Designing a nanobody against chorismate mutase

An arginine, long and positively charged, sits just past a helical valine and leucine near the end of our target, a bacterial chorismate mutase. This stretch, together with a glycine-rich loop and its neighbours, forms the site.

Target sequence: MNGHKRLFGLRGACQCLNEEKDISRQVVELYDELLRRNQLPEADIVSIIFSVTDDLDAKNPAAALRQGGRAGEASLFAVQEARIRGGLERTVRILVHCYLDEDQEIAHVYRNGAEVLRPDRK

Starting nanobody: EVQLVESGGGLVQPGGSLRLSCAASGYKGPFKSYGWYRQAPGKGREFVAAIFLSGSTRYADSVKGRFTISRDNSKNTVYLQMNSLRAEDTAVYYCAALPRDSINTAYWGQGTQVTVSS

Predicted complex (target, then binder):
């Protein structure tokens, strides 16, 4: 067998102040924790999609990650999150498509005010 | 229809205590998580505390050691015990409740005022 890897989607989120420095810091910390918690090498990342709420316009989170020296080979993309009544404000979300062992128990990461969004089940 | 109603706010002296409650109605089964957020005049709404169905908790650094979040699933109610209150804790406090299948949205209460003043 080819090592029993398959494609996963890792998820995370954090709140930020709408400031270039805080968005950059929170995005890098969110990414680093997501990789650490899943023992994920950058080489196994396929793509990373960020979303931002419409009140976060001071920094593109994909740019923040790349300028922080992360995810050099991965495809990065950023979108605006759908505006839904009751949505959490000042939130960056991340989706990482990556290869992990098929038996891997994955961890999603919710930080800095986004904790309420954490999935409660596997 | 899901409704969240906060109570327990008021005027208190610095160093005092208050206990907030938030009762949820109109939702079958327990919420996956509750949170407390607060908004001071002229500022954005900020995170205070969260509690999950597992019982795990998270706190903003500014309230750690002073505030305790808890939940009673039989009453669909979340609580915030606030001790050693300071002037900077003055705000409207909102509870949020997230259904099990929520991706990015919560139900929100209308808020309860907490004023810490001499």
């Amino acid at each position: 067998m080819n090592g029993h890897k398959r494609l996963f989607g890792l998820r995370g989120a954090c709140q930020c102040l709408n400031e270039e420095k805080d968005i950059s810091r929170q995005v890098v910390e969110l990414y680093d924790e997501l990789l650490r918690r899943n023992q994920l090498p950058e080489a196994d990342i396929v793509s990373i999609i960020f979303s931002v709420t419409d009140d976060l316009d001071a920094k593109n989170p994909a740019a923040a990650l790349r300028q922080g020296g992360r995810a050099g080979e991965a495809s990065l993309f950023a979108v605006q999150e759908a505006r839904i009544r009751g949505g959490l404000e000042r939130t960056v979300r991340i989706l990482v498509h990556c290869y992990l062992d098929e038996d891997q128990e994955i961890a999603h990461v919710y930080r800095n005010g986004a904790e309420v969004l954490r999935p409660d089940r596997k | 229809e899901v409704q969240l109603v906060e109570s327990g706010g008021g005027l208190v002296q610095p160093g005092g205590s208050l206990r907030l409650s938030c009762a949820a109605s109109g939702y079958k089964g327990p919420f996956k998580s509750y949170g407390w957020y607060r908004q001071a005049p002229g500022k954005g709404r900020e995170f205070v505390a969260a509690i999950f169905l597992s019982g795990s908790t998270r706190y903003a650094d500014s309230v750690k050691g002073r505030f305790t979040i808890s939940r009673d699933n039989s009453k669909n109610t979340v609580y915030l015990q606030m001790n050693s209150l300071r002037a900077e804790d003055t705000a409207v406090y909102y509870c949020a409740a997230l259904p099990r299948d929520s991706i990015n949205t919560a139900y929100w209460g209308q808020g309860t005022q907490v004023t810490v003043s001499s």

The structures and outcomes here are a model's predictions, and none is verified by experiment. Numbering runs sequentially along each chain, not by an antibody scheme.

At the start, the binder's Tyr37, Phe52 and Leu98 surround target Val116, while its CDR3 loop runs along target Ile84 and Gly86. Every mutation is made in the binder, on the best design so far, which we call the baseline.

Does isoleucine 103 to phenylalanine, with alanine 106 to leucine, improve, impair or maintain predicted binding?

Result: Binding is predicted to improve, and this mutant becomes the baseline. In CDR3, Leu106 keeps the backbone hydrogen bond to target Gly86 and reaches the hydrophobic target residues Leu88, Val116 and Leu117. Position 103 loses its backbone bond to target Arg93, and binder Lys32 loses its hydrogen bonds. The larger leucine plausibly drives the gain, though neither mutation is tested alone.

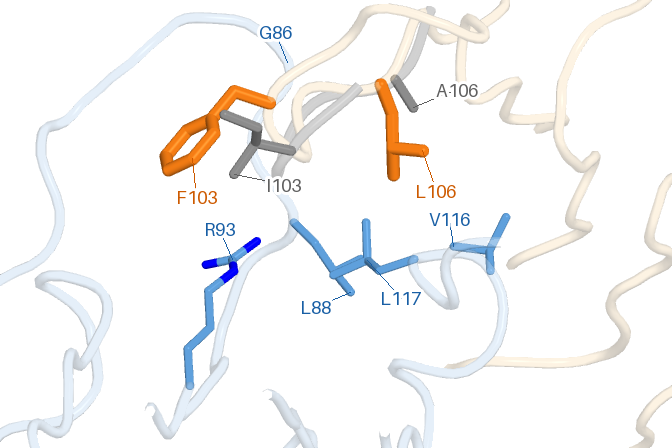
Alanine 106 to leucine and isoleucine 103 to phenylalanine, old side chains gray and new ones orange, with target Gly86, Leu88, Arg93, Val116 and Leu117 in blue. In every panel, a dashed line is a polar contact in that particular model; the description keeps to bonds found in a majority of the models.

With serine 33 to alanine and tyrosine 34 to valine, does the binder become less sticky?

Result: Yes, it is predicted to be far less sticky, with no reliable bound position. In the baseline's CDR1, Ser33 hydrogen-bonds to the backbone of target Val116, which Tyr34 only grazes. Alanine has no hydroxyl, so that bond is the first suspect.

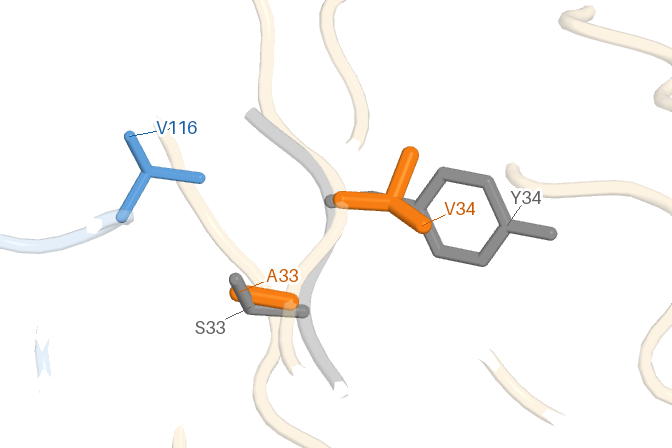
Serine 33 to alanine and tyrosine 34 to valine, laid onto the earlier pose beside target Val116.

Do glycine 35 to arginine, phenylalanine 52 to leucine and serine 54 to glycine tighten or loosen the complex?

Result: They greatly loosen the modelled complex, leaving its arrangement uncertain. Binder Gly35 lies by target Val116, where arginine may not fit. In CDR2, Phe52 rests against target Glu115 and Arg118, which leucine may cover less well, while Ser54 has little contact to lose.

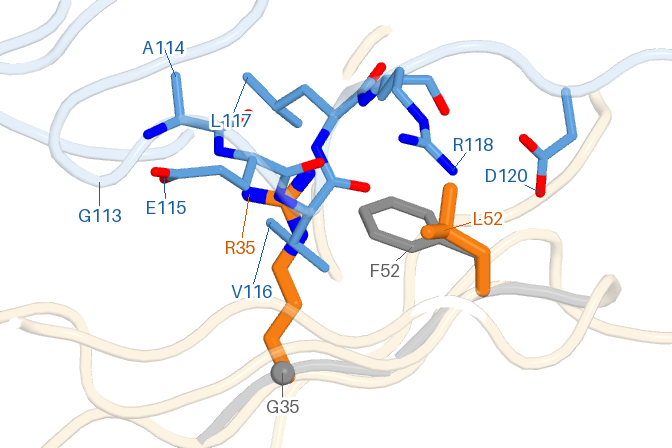
Phenylalanine 52 to leucine and glycine 35 to arginine, laid onto the earlier pose with target Glu115, Val116 and Arg118.

With serine 33 to leucine and threonine 105 to serine, is binding tightened or loosened?

Result: Much loosened, by the look of the model, which cannot place the binder confidently. Leucine puts bulk where a small hydroxyl bonds to target Val116, and serine removes a methyl group from a residue lying against target Gly86. Either could contribute.

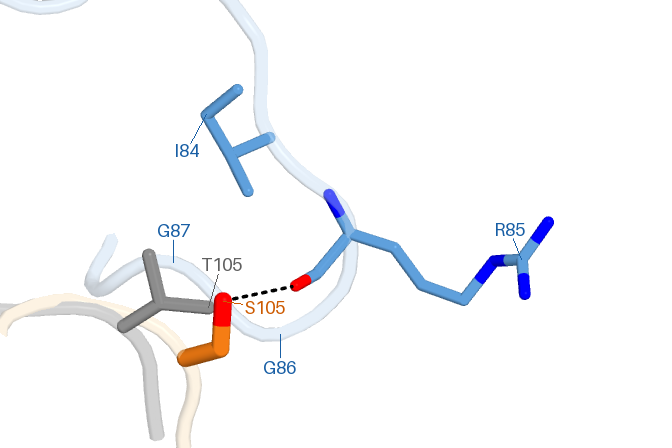
Threonine 105 to serine, with target Ile84 through Gly87.

Weaker or stronger: the binder with tyrosine 34 to asparagine and asparagine 104 to glycine?

Result: Neither, as predicted, so the baseline stays. Before and after, binder position 34 merely brushes target Val116, and position 104 skims target Arg93 and Leu117. Neither side chain seems to bear much load here.

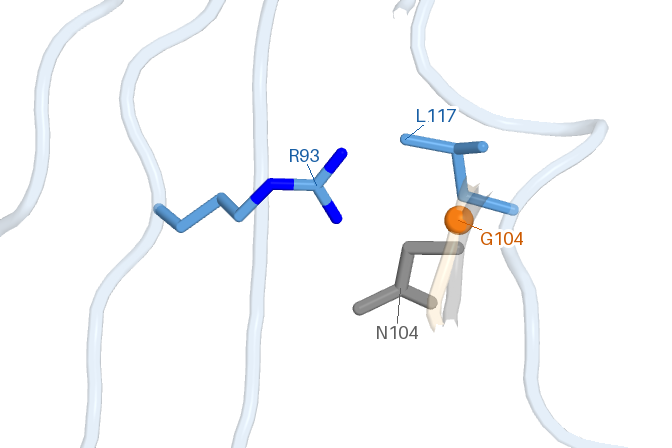
Asparagine 104 to glycine, with target Arg93 and Leu117.

Is the mutant with alanine 50 to tryptophan, leucine 53 to arginine and leucine 98 to tyrosine better, worse or the same?

Result: Far worse in the prediction, with no dependable complex. Binder Ala50 already fits against target Glu115 and Val116, and binder Leu98 against target Leu117, so large rings probably crowd the helix. Binder Leu53 is peripheral, just reaching target Asp120.

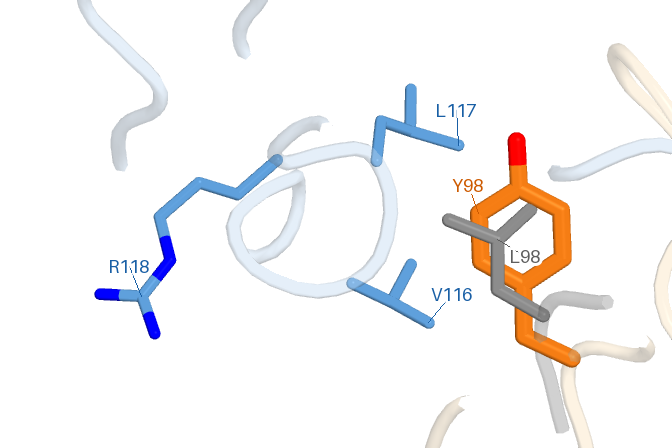
Leucine 98 to tyrosine, with target Val116, Leu117 and Arg118.

Would you estimate that lysine 32 to tyrosine, serine 33 to leucine and leucine 98 to valine improve, impair or maintain binding?

Result: They are expected to impair it severely, and no trustworthy pose emerges. The serine's bond to target Val116 is again impossible, and the shorter valine may not reach target Leu117. Binder Lys32 has only glancing contact with target Pro119 and Asp120 to give up.

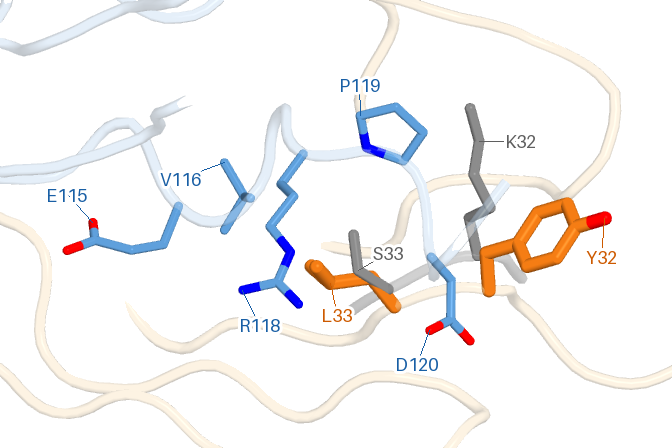
Lysine 32 to tyrosine and serine 33 to leucine, with target Val116, Pro119 and Asp120.

With lysine 32 to isoleucine and serine 33 to methionine, does the binder become less sticky?

Result: Yes, far less in the model, which finds no convincing fit. Methionine is flexible but cannot replace the hydroxyl's bond to target Val116. Every mutant lacking binder Ser33 fares badly, which implicates it, although each carries other mutations too.

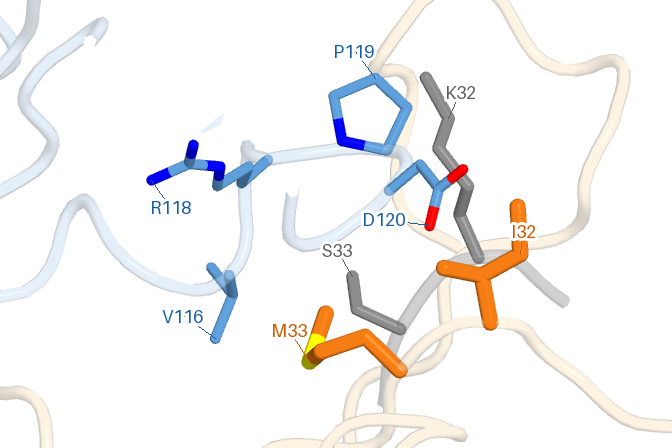
Lysine 32 to isoleucine and serine 33 to methionine, with target Val116, Arg118, Pro119 and Asp120.

Does threonine 105 to lysine tighten or loosen the complex?

Result: It sharply loosens the computed complex, and the binder's placement becomes unreliable. The compact threonine lies against target Gly86. A long, charged replacement may be hard to accommodate in this version of CDR3, but the contacts do not show why.

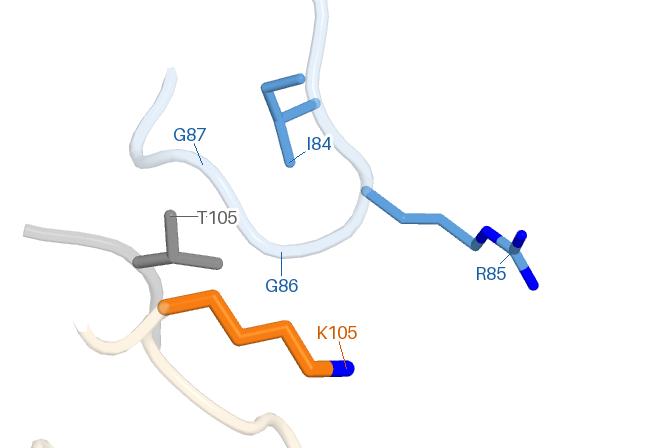
Threonine 105 to lysine, laid onto the earlier pose beside target Ile84 through Gly87.

With serine 56 to aspartate, is binding tightened or loosened?

Result: Tightened, by the look of the prediction, and we carry this mutation forward. In CDR2, a hydrogen bond to target Arg118 becomes a salt bridge, and elsewhere binder Asn104 settles against target Arg93. This mutation stands alone, and the likely reason for its gain is the pairing of opposite charges.

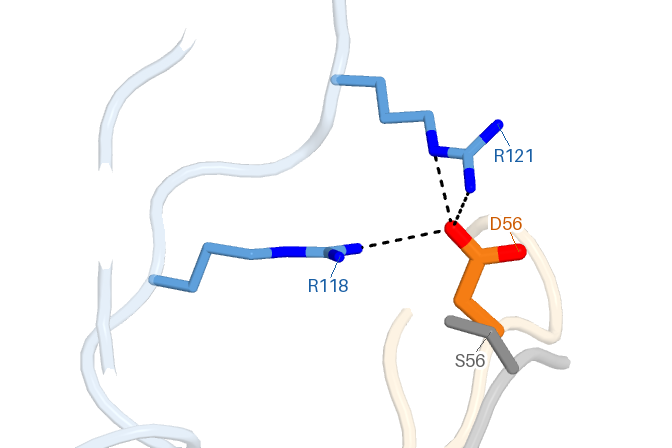
Serine 56 to aspartate, with target Arg118 and Arg121.

Weaker or stronger: the binder with serine 54 to aspartate and threonine 105 to tyrosine?

Result: Stronger in the model, giving a new baseline. Both old side chains only brush the target. Now binder Asp54 joins Asp56 in bridging to target Arg118, and binder Tyr105 lays its ring on the hydrophobic target Ile84. Either may help, and together they seem to outweigh binder Asn104 slipping off target Arg93.

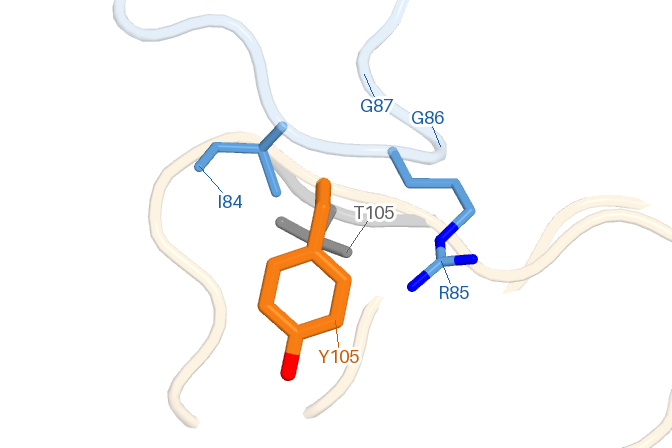
Threonine 105 to tyrosine, with target Ile84 through Gly87.

Is tyrosine 34 to asparagine, on its own, better, worse or the same as the baseline?

Result: About the same in predicted binding, and it is not kept. Either residue hardly meets target Val116, so the ring appears dispensable at this interface.

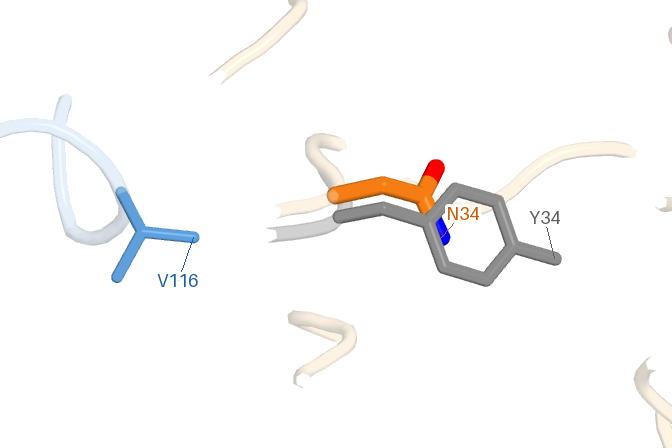
Tyrosine 34 to asparagine, with target Val116.

Do glycine 29 to lysine and phenylalanine 103 to leucine improve, impair or maintain binding?

Result: They are predicted to maintain it, and the baseline stands. Binder position 29 makes no lasting contact either way. Binder Phe103 has by now recovered the backbone bond to target Arg93, and leucine loses it at no evident cost, suggesting that this bond matters little.

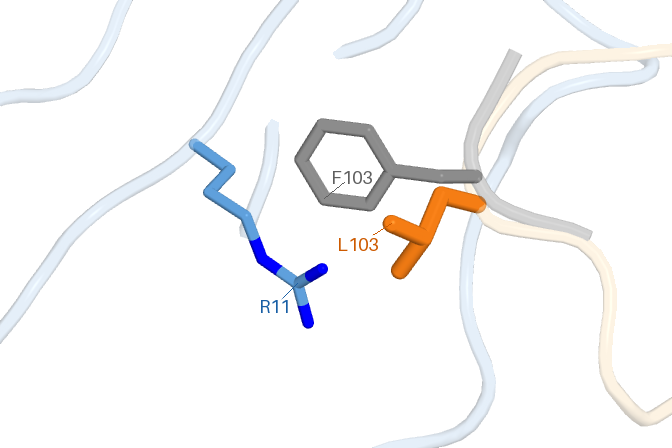
Phenylalanine 103 to leucine, with target Arg11.

With aspartate 101 to threonine, tyrosine 105 to lysine and leucine 106 to isoleucine, does the binder become less sticky?

Result: No, it is predicted to become stickier, and all three enter the baseline. Binder Lys105 still leans on target Ile84 and adds a hydrogen bond to the backbone of target Arg85. Binder Ile106 retains only the contact with target Leu88, while binder Ser33 and Leu98 close in on target Val116. Position 101 has no steady partner before or after.

Recall that lysine at 105 fares badly on an earlier baseline. Its value apparently depends on the surrounding sequence, perhaps on position 106, and we cannot credit any single mutation.

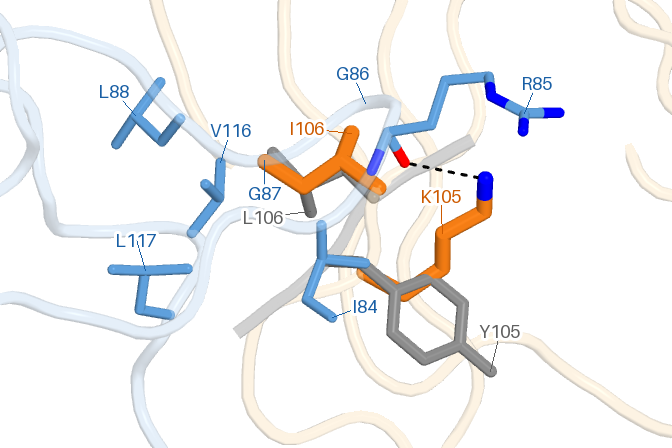
Leucine 106 to isoleucine and tyrosine 105 to lysine, with target Ile84 through Leu88, Val116 and Leu117.

Do arginine 58 to aspartate and arginine 100 to histidine tighten or loosen the complex?

Result: They greatly loosen the modelled complex. Binder Arg58 sits near the like-charged target Arg118, so an acid might seem attractive. But its packing against target Glu115 disappears, as does the salt bridge from binder Arg100 to target Asp120, and neither replacement finds a partner. These losses probably outweigh any relief from repulsion.

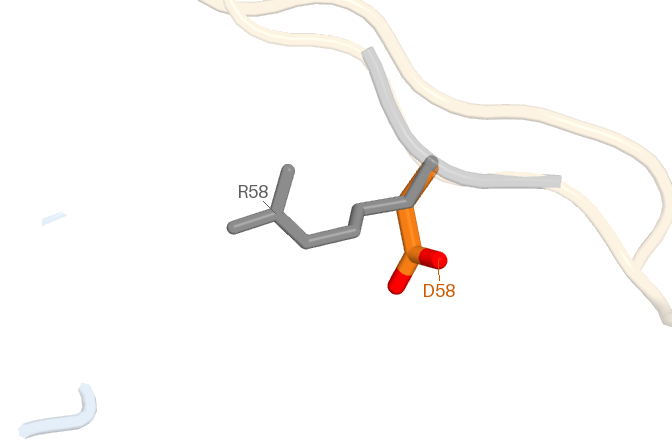
Arginine 58 to aspartate, with the old binder laid onto the new pose and no target residue near enough to draw.

With phenylalanine 52 to aspartate, is binding tightened or loosened?

Result: Much loosened, according to the model. Binder Asp52 does form a salt bridge with target Arg118, but binder Asp54 loses its own, and the ring's cover over target Glu115, Val116 and Arg118 is gone. The mutant seems to trade one bridge for another while sacrificing packing.

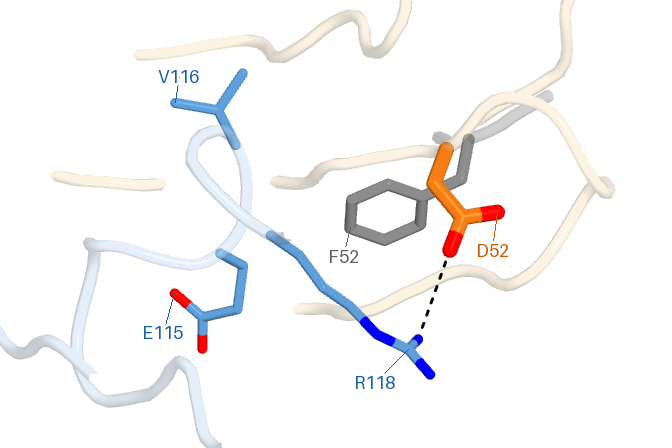
Phenylalanine 52 to aspartate, with target Glu115, Val116 and Arg118.

Weaker or stronger: the binder with tyrosine 34 to arginine and glycine 35 to leucine?

Result: Far weaker, as computed. Binder Leu35 presses on target Glu115 and Val116, but binder Ser33 loses its bond and packing to that valine, and Arg34 finds no stable contact. Added bulk at 35 may wedge CDR1 away, though the arginine could share the blame.

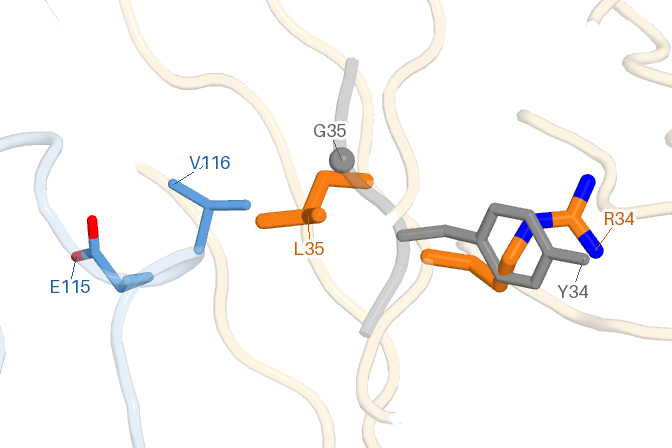
Glycine 35 to leucine and tyrosine 34 to arginine, with target Glu115 and Val116.

The best design overall carries Asp54, Asp56, Thr101, Phe103, Lys105 and Ile106. It is predicted to bind far better than the start, with a confidently modelled interface.

Final sequence: EVQLVESGGGLVQPGGSLRLSCAASGYKGPFKSYGWYRQAPGKGREFVAAIFLDGDTRYADSVKGRFTISRDNSKNTVYLQMNSLRAEDTAVYYCAALPRTSFNKIYWGQGTQVTVSS

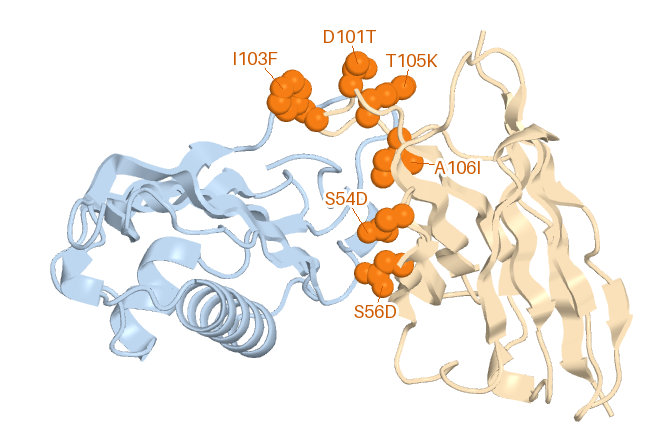
The final complex, target pale blue and binder pale orange, with side chains that differ from the start as orange spheres.

So what does this target want? Around its Val116, the predictions favor a close fit from the binder: a small hydroxyl at 33, little bulk at 35 and 50, an aromatic ring at 52 and leucine at 98. They favor acids at binder positions 54 and 56 for target Arg118, and keeping binder Arg58 and Arg100 for target Glu115 and Asp120.

Along the target's Ile84 to Leu88 loop, they favor a branched hydrophobic residue at binder position 106 and, depending on context, tyrosine or lysine at 105. The binder's framework residues Tyr37, Arg45, Phe47 and Trp108 also make contacts but remain untested. The predictions argue against crowding the target helix, giving up the hydrogen bond from binder Ser33, or exchanging a well-packed ring for another charge.